User: What surface of the target, a bacterial PIN domain-containing protein, does this nanobody cover?
Target: MKLPCQTVFVDTSFLVALLRRNDSDHAKALTLYQRVKAEKVRKMTSEYVLLELGNGLSRLGVRRLAVDFFNQIYQDNRFEIVPATTVLFTEALALFKARPDKEWGLVDCTSFIIMQKYKVDTALSADHHFRQAGFCTLLLED
Starting nanobody: QVQLQESGGGLVQAGGSLRLSCAASGNTSNLGPMGWYRQAPGKEREFVAAISFSGRPNYADSVKGRFTISRDNAKNTVYLQMNSLKPEDTAVYYCASIVSGYWGQGTQVTVSS

Folding the sequences together gives this model.
Amino acid sequence: MKLPCQTVFVDTSFLVALLRRNDSDHAKALTLYQRVKAEKVRKMTSEYVLLELGNGLSRLGVRRLAVDFFNQIYQDNRFEIVPATTVLFTEALALFKARPDKEWGLVDCTSFIIMQKYKVDTALSADHHFRQAGFCTLLLED
Amino acid sequence: QVQLQESGGGLVQAGGSLRLSCAASGNTSNLGPMGWYRQAPGKEREFVAAISFSGRPNYADSVKGRFTISRDNAKNTVYLQMNSLKPEDTAVYYCASIVSGYWGQGTQVTVSS
């Protein structure tokens, strides 16, 4: 089945599943990532996502997974990395404060603002927050 | 500065249908996902449906199969087709720009038994 989009936003939860072999969603994440590459769908993420990923994979047993991935994507012209800025942080913090009814992380809020700004409709994610914000997800479950 | 205006609410018998519209005006160039929410008397505002910029919907479990959200980006308008209405659907329905935080003033839907 062809992917319904030309660009996907890549979330931390998807990257964890992709990079950790023992993640319960690893096989699904790998298959989906390979489809994204084969269909030449552009990938977008942010320095906020990369900070979250690097922080989460900082232990000695998994640190190389993050380092290898960072080296790969900073050399990949089809993987756009949106810089962290004070404006994006401020906008994300405002959204975070405005939704005390949601469990959206602050990094999620940065991702939603970026996706809206760049008109990216679809996220690679393993959680439901992107769907709650009204985006499409290529969810690893189902 | 975006203004959202809902319309199409009213009184309907259980089992009936209504179609709500939400027209956006002002600086609409960066409207992302849009949604419908509702608030019944004495209850918290709750999610009903959302639609992505490209028109892909998602729904609360309580309305799946009965409600359909759609959008016409050329007209900057979002719709909610509500079928098989139940008294539990009685509420003020609000249109929202989910990420940008704009809300309409709401339209009353009343479903009588």

Advisor: It covers a patch of helix and loop, including target Gln116, Lys119, Asp121 and the stretch from Arg131 to Cys136. Numbering runs sequentially along each chain, not by an antibody scheme. Nothing here is measured: every structure and effect on binding is a model's prediction.

User: If the first step is Phe53Tyr/Ser100Ile, would binding suffer?

Advisor: Yes, predicted binding suffers. In CDR2, Tyr53 rests against target Lys119 but loses the backbone hydrogen bond to Asp121. In CDR3, Ile100 cannot keep serine's hydrogen bond to target Gln116. Either loss could matter.

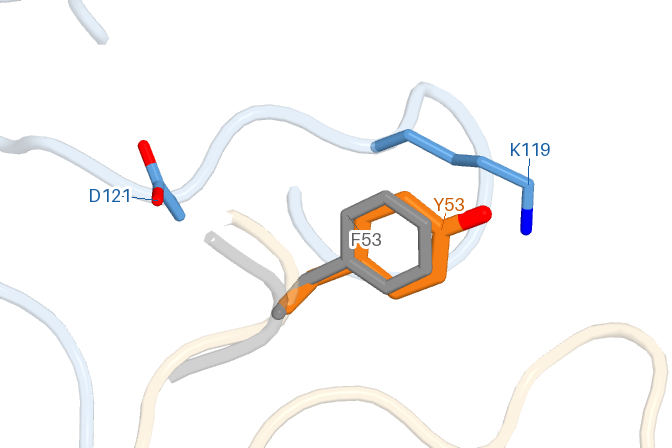
Phe53Tyr near target Lys119 and Asp121, with the old side chain gray, the new one orange and target residues blue. In every panel, a dashed line is a polar contact in that particular model; some don't hold up in repeat predictions, and the text doesn't count them.

User: True or false: Pro33Asp/Ser52Lys binds less tightly than the baseline.

Advisor: True, far less in the prediction, with no reliable pose. Pro33 in CDR1 normally lies on target Ala133, Gly134 and Phe135, while Ser52 in CDR2 hydrogen-bonds to Asp121 and, backbone to backbone, Gly134. Charged replacements may fit poorly here.

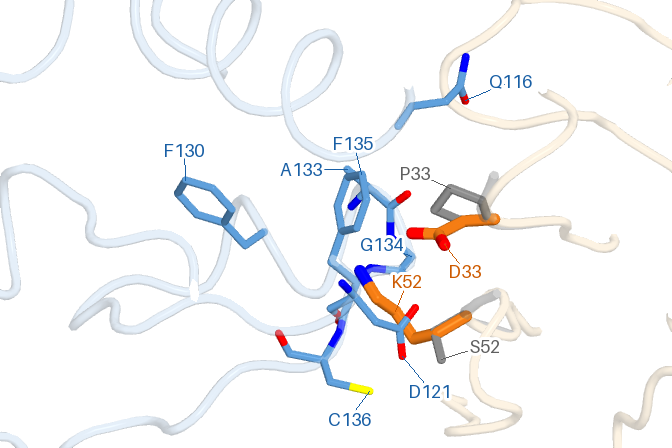
Pro33Asp/Ser52Lys overlaid on the baseline pose, near target Asp121 and Ala133 to Cys136.

User: Does Ser52Asn/Ser100Leu enhance binding?

Advisor: No, it reduces predicted binding. Asn52 and Leu100 still touch target Asp121 and Gln116 respectively, but both serines' hydrogen bonds disappear. New contacts from binder Asn30 apparently do not compensate.

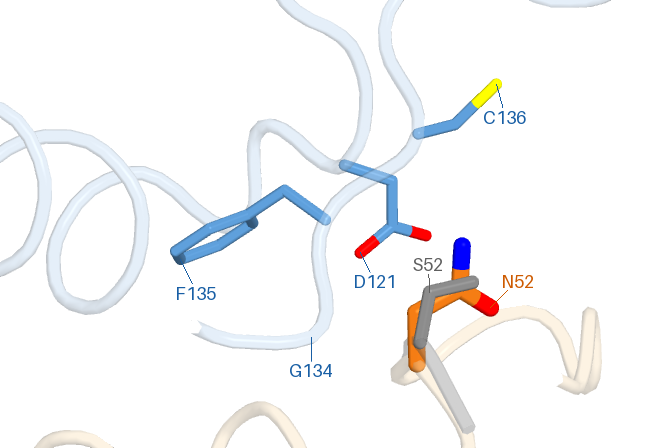
Ser52Asn beside target Asp121 and Gly134.

User: Does Ala50Phe/Phe53Met hurt binding?

Advisor: No, predicted binding is essentially unchanged. Phe50 presses on target Gly134, which alanine only grazes. Flexible Met53 keeps the backbone bond to target Asp121 and reaches Gln116, Lys119 and Phe135. Losses, including binder Ser100's hydrogen bond, may offset this. The baseline stays.

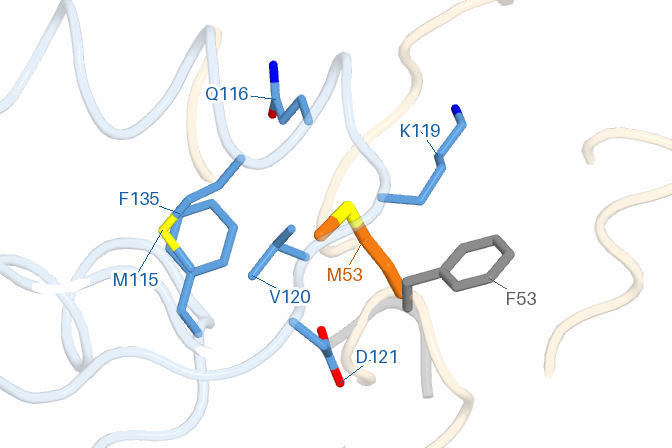
Phe53Met among target Gln116, Lys119, Asp121 and Phe135.

User: With Gly32Ser/Val99Ile, does the binder hold on any differently?

Advisor: Yes, its modelled hold is much weaker. Ser32 gains a backbone bond to target Gln116, but binder Phe53 loses its bond to Asp121. Ile99 keeps valine's contacts with target Phe112, Gln116 and Phe135, trading Ile113 for Ala133. These shifts hardly explain so large a drop.

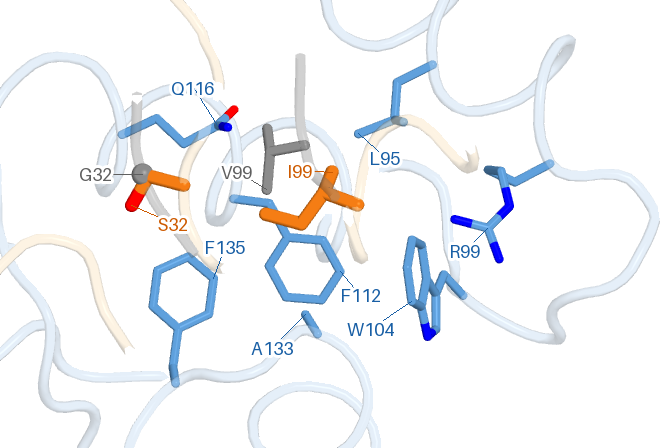
Gly32Ser/Val99Ile with target Phe112, Gln116, Ala133 and Phe135.

User: Predict the effect of Ile51Leu/Asn58Thr on complex formation.

Advisor: It is predicted to be strongly disfavoured. Position 51 loses only a faint touch on target Gly134, while Thr58 gives up asparagine's packing and hydrogen bond with target Arg131. Threonine may be too short, though Leu51 could also disturb CDR2.

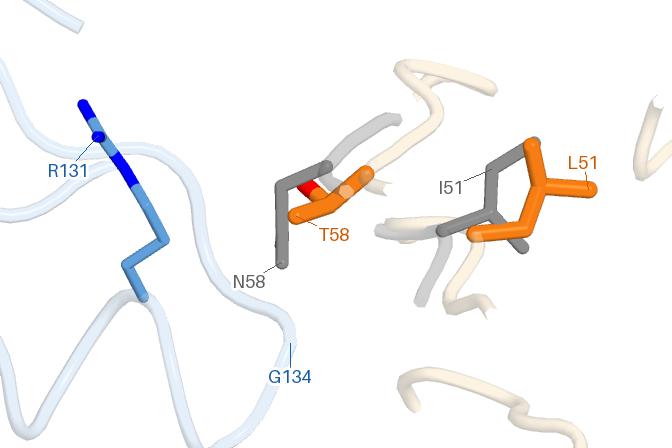
Ile51Leu/Asn58Thr near target Arg131 and Gly134.

User: Would binding suffer with Gly32Ser alone?

Advisor: Yes, it is expected to. Serine leans on target Gln116, which glycine scarcely meets, but binder Phe53 and Ser100 lose their hydrogen bonds. Even a small side chain may displace the loops. The larger drop with Val99Ile included suggests that isoleucine adds its own cost.

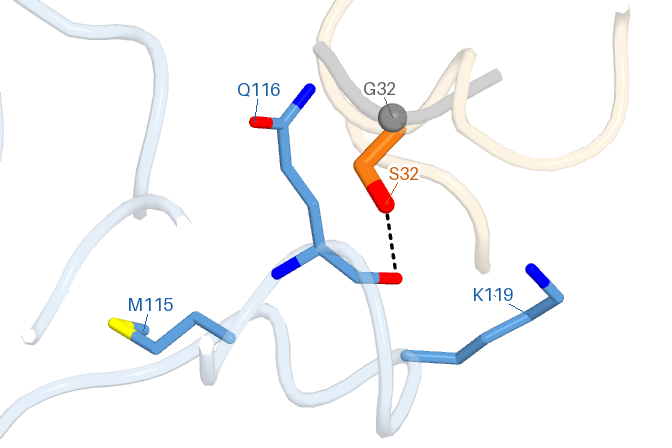
Gly32Ser beside target Met115, Gln116 and Lys119.

User: True or false: Ile51Gly/Ser52His binds less tightly than the baseline.

Advisor: True, predicted binding falls steeply and the pose is uncertain. Histidine may be too bulky for serine's place between target Asp121 and Gly134, and glycine may loosen the base of CDR2.

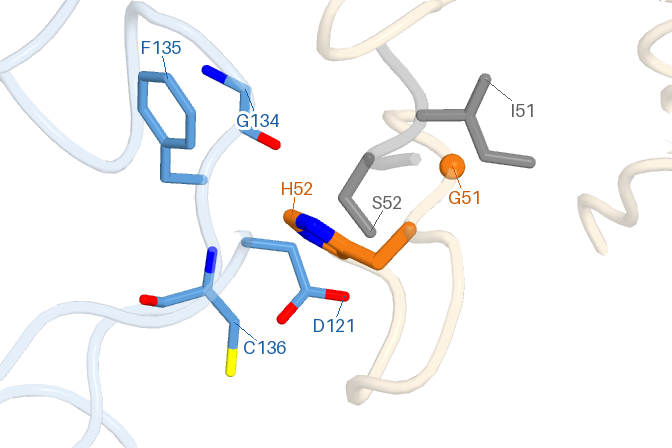
Ile51Gly/Ser52His overlaid on the baseline pose, near target Asp121 and Gly134.

User: Does Ser52Thr/Arg56Lys enhance binding?

Advisor: Yes, predicted binding improves, and this becomes the baseline. Thr52 loses the backbone bond to target Gly134, but keeps the hydrogen bond to Asp121 and adds packing on Phe135. Lys56 retains arginine's contacts with target Pro4 and Cys136, adding a hydrogen bond to Pro4's backbone and a salt bridge to Asp121. Both plausibly help, although binder Phe53 loses its backbone bond and Asn58 slips off the target.

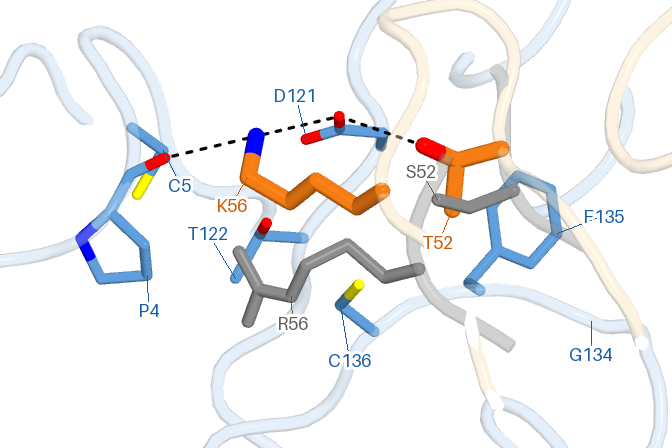
Ser52Thr/Arg56Lys with target Pro4, Asp121, Phe135 and Cys136.

User: Does Asn58Gln hurt binding?

Advisor: No, it helps in the model and is carried forward. Where asparagine now has no stable contact, glutamine hydrogen-bonds to target Arg131 and the backbone of Phe135. One extra methylene seems to bring the amide within reach.

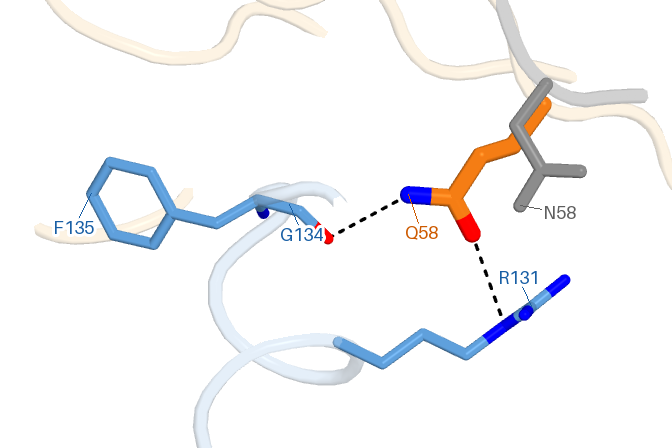
Asn58Gln with target Arg131, Gly134 and Phe135.

User: Does swapping in Phe53Arg/Val99Ile alter the hold?

Advisor: Yes, the predicted hold weakens. Ile99 reproduces valine's contacts, but Arg53 puts a positive charge beside target Lys119, where phenylalanine is neutral. Binder Thr52 and Lys56 lose their bonds to target Asp121. Repulsion may contribute, though the two changes cannot be separated.

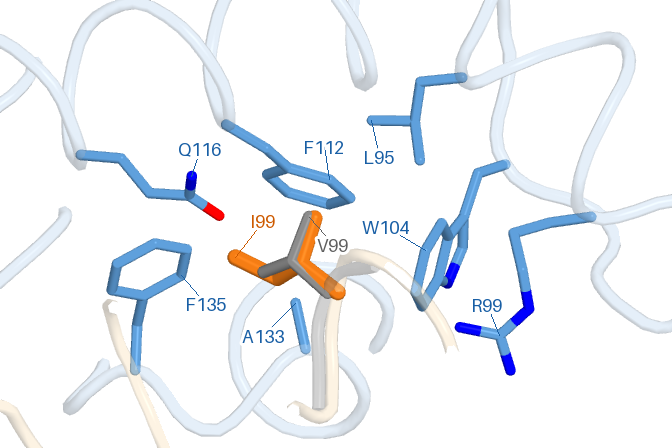
Val99Ile among target Leu95, Arg99, Phe112, Gln116 and Phe135.

User: What is the forecast for complex formation with Phe53Tyr/Ser54Tyr?

Advisor: It is predicted to be favoured, making this the baseline. Tyr53 stays on target Lys119 and regains the backbone bond to Asp121. Tyr54 exchanges serine's hydrogen bond to Asp121 for a backbone one and packs against both residues. The rings probably suit lysine's hydrocarbon stem. Tyr53 also appears in the weaker first variant, so its partner or setting seems to matter.

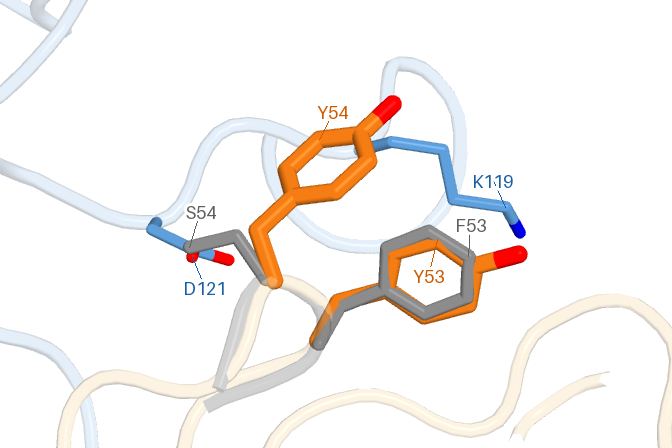
Phe53Tyr/Ser54Tyr against target Lys119 and Asp121.

User: Would binding suffer with Pro33Ile/Ile98Trp?

Advisor: Yes, severely in the prediction, which finds no convincing pose. Binder Pro33 and Ile98 both sit against target Ala133 and Gly134, a stretch that may leave little room for larger side chains.

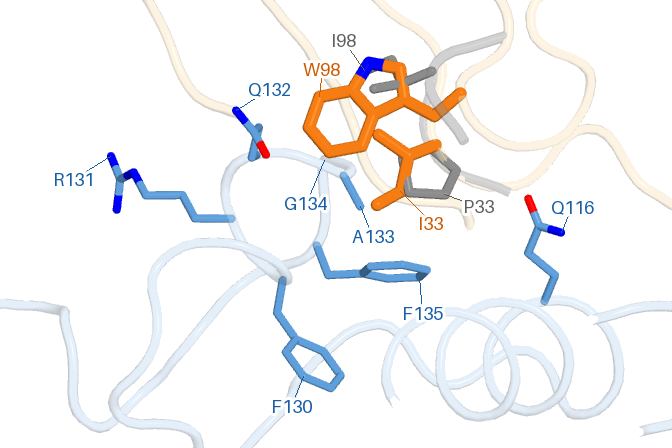
Pro33Ile/Ile98Trp overlaid on the baseline pose, near target Ala133, Gly134 and Phe135.

User: True or false: Thr52Gln/Tyr53Asp binds less tightly than the baseline.

Advisor: True, computed binding is far weaker, without a trustworthy pose. Glutamine may overfill threonine's place by target Asp121 and Phe135. Aspartate removes the ring on target Lys119 and could repel Asp121.

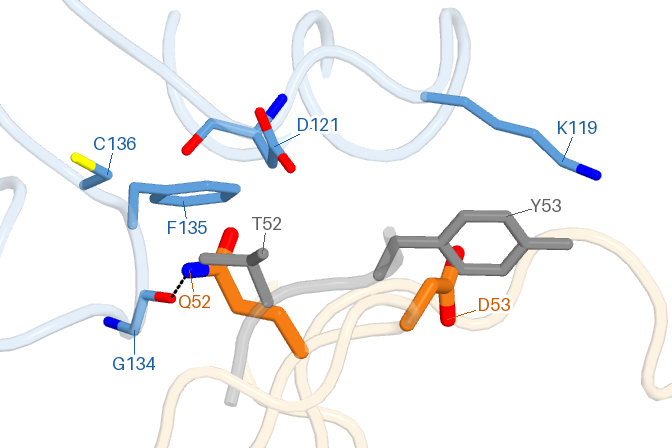
Thr52Gln/Tyr53Asp overlaid on the baseline pose, near target Lys119, Asp121 and Phe135.

User: Does Ile98Tyr enhance binding?

Advisor: No, predicted binding drops. Tyrosine keeps isoleucine's backbone bond to target Arg99 and its packing on Ala133 and Gly134, so the ring gains no new partner. Binder Lys56 loses its salt bridge.

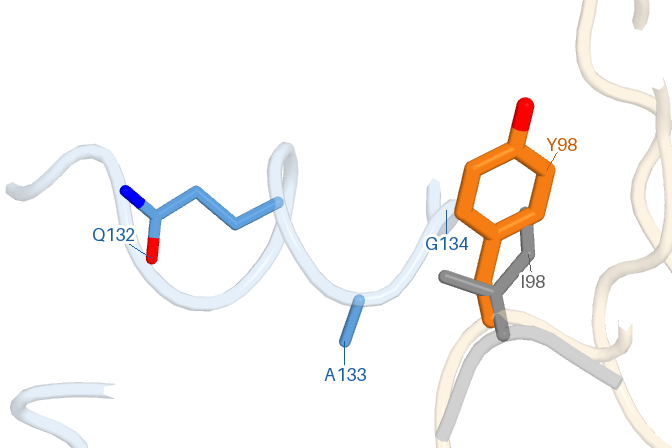
Ile98Tyr beside target Gln132, Ala133 and Gly134.

User: Does Ile98Leu hurt binding?

Advisor: No, predicted binding stays about level, and the baseline keeps isoleucine. Leucine makes the same contacts. The Lys56 salt bridge goes here too, so that loss alone cannot explain tyrosine's result. A medium aliphatic side chain may simply fit better than a ring.

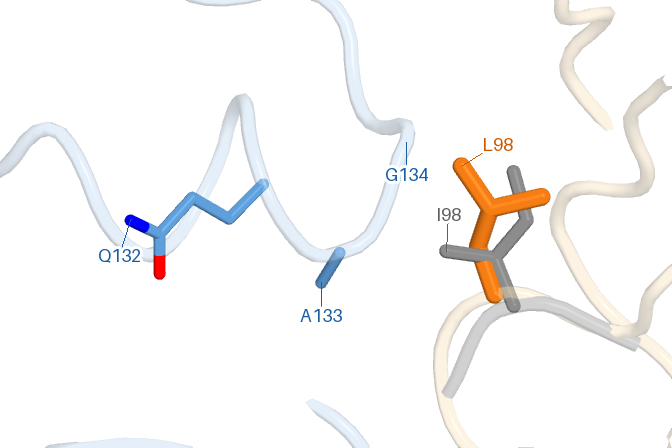
Ile98Leu beside target Gln132, Ala133 and Gly134.

User: Does the binder hold on differently with Tyr53Arg/Tyr54Asn?

Advisor: Yes, far more weakly in the model. Arg53 forms a salt bridge with target Asp121 and Asn54 hydrogen-bonds to it, but binder Thr52 and Lys56 lose their own bonds to that residue. The new polar contacts seem to displace existing ones, while both rings are gone from target Lys119.

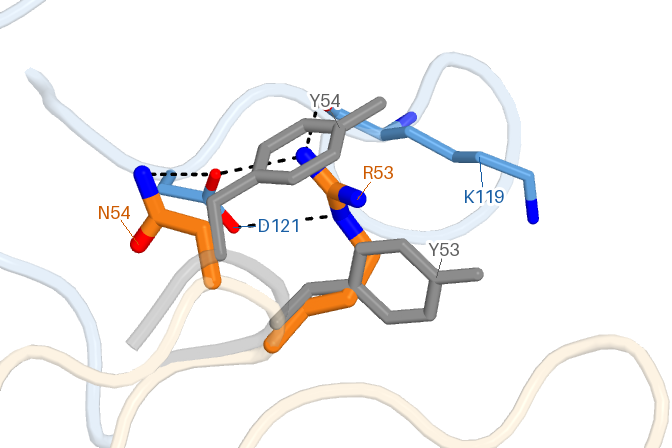
Tyr53Arg/Tyr54Asn with target Lys119 and Asp121.

User: How would Pro33Thr/Gly55Arg affect complex formation?

Advisor: It is predicted to be heavily disfavoured, with no dependable pose. Threonine removes proline's rigid ring from target Ala133 to Phe135. Gly55 only brushes target Asp121, but may allow a CDR2 turn that arginine strains.

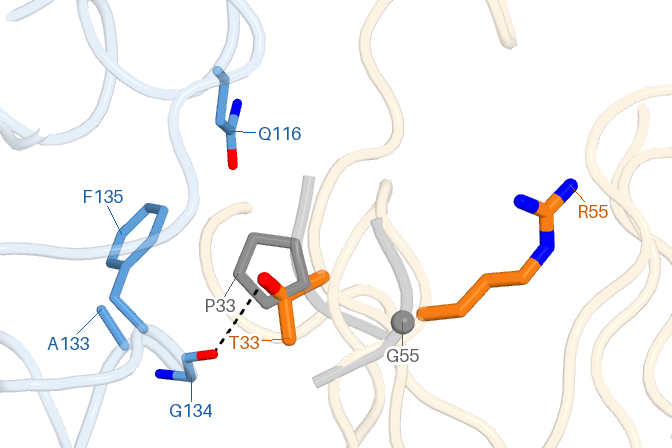
Pro33Thr/Gly55Arg overlaid on the baseline pose, near target Ala133, Gly134 and Phe135.

User: Which design comes out best overall?

Advisor: The one carrying Ser52Thr/Phe53Tyr/Ser54Tyr/Arg56Lys/Asn58Gln, all in and around CDR2. It is predicted to bind far better than the start, with a confidently modelled interface.
Final sequence: QVQLQESGGGLVQAGGSLRLSCAASGNTSNLGPMGWYRQAPGKEREFVAAITYYGKPQYADSVKGRFTISRDNAKNTVYLQMNSLKPEDTAVYYCASIVSGYWGQGTQVTVSS

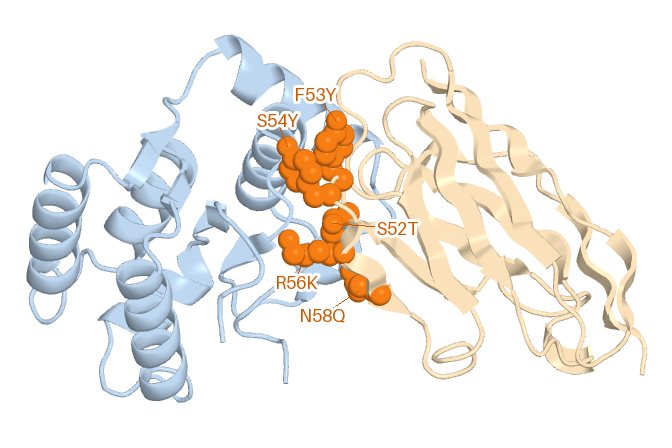
The final complex, target pale blue and binder pale orange, with side chains that differ from the start as orange spheres.

User: So what does this target want from a binder?

Advisor: The predictions favour surrounding target Asp121 with a small hydroxyl side chain at binder position 52, backbone bonds from 53 and 54, and lysine at 56. Tyrosines at 53 and 54 cover target Lys119, and glutamine at 58 reaches Arg131 and the Phe135 backbone. Compact nonpolar residues carry the rest: binder Pro33 and isoleucine or leucine at 98 on target Ala133 and Gly134, and Val99 against Leu95, Phe112 and Phe135.

The predictions disfavour serine in place of Gly32 and a ring at 98. Variants with larger residues at 52, charge at 53, isoleucine at 99, or replacements for Pro33, Ile51, Gly55 or Ser100 also fare worse, but that evidence comes from paired changes and is less certain.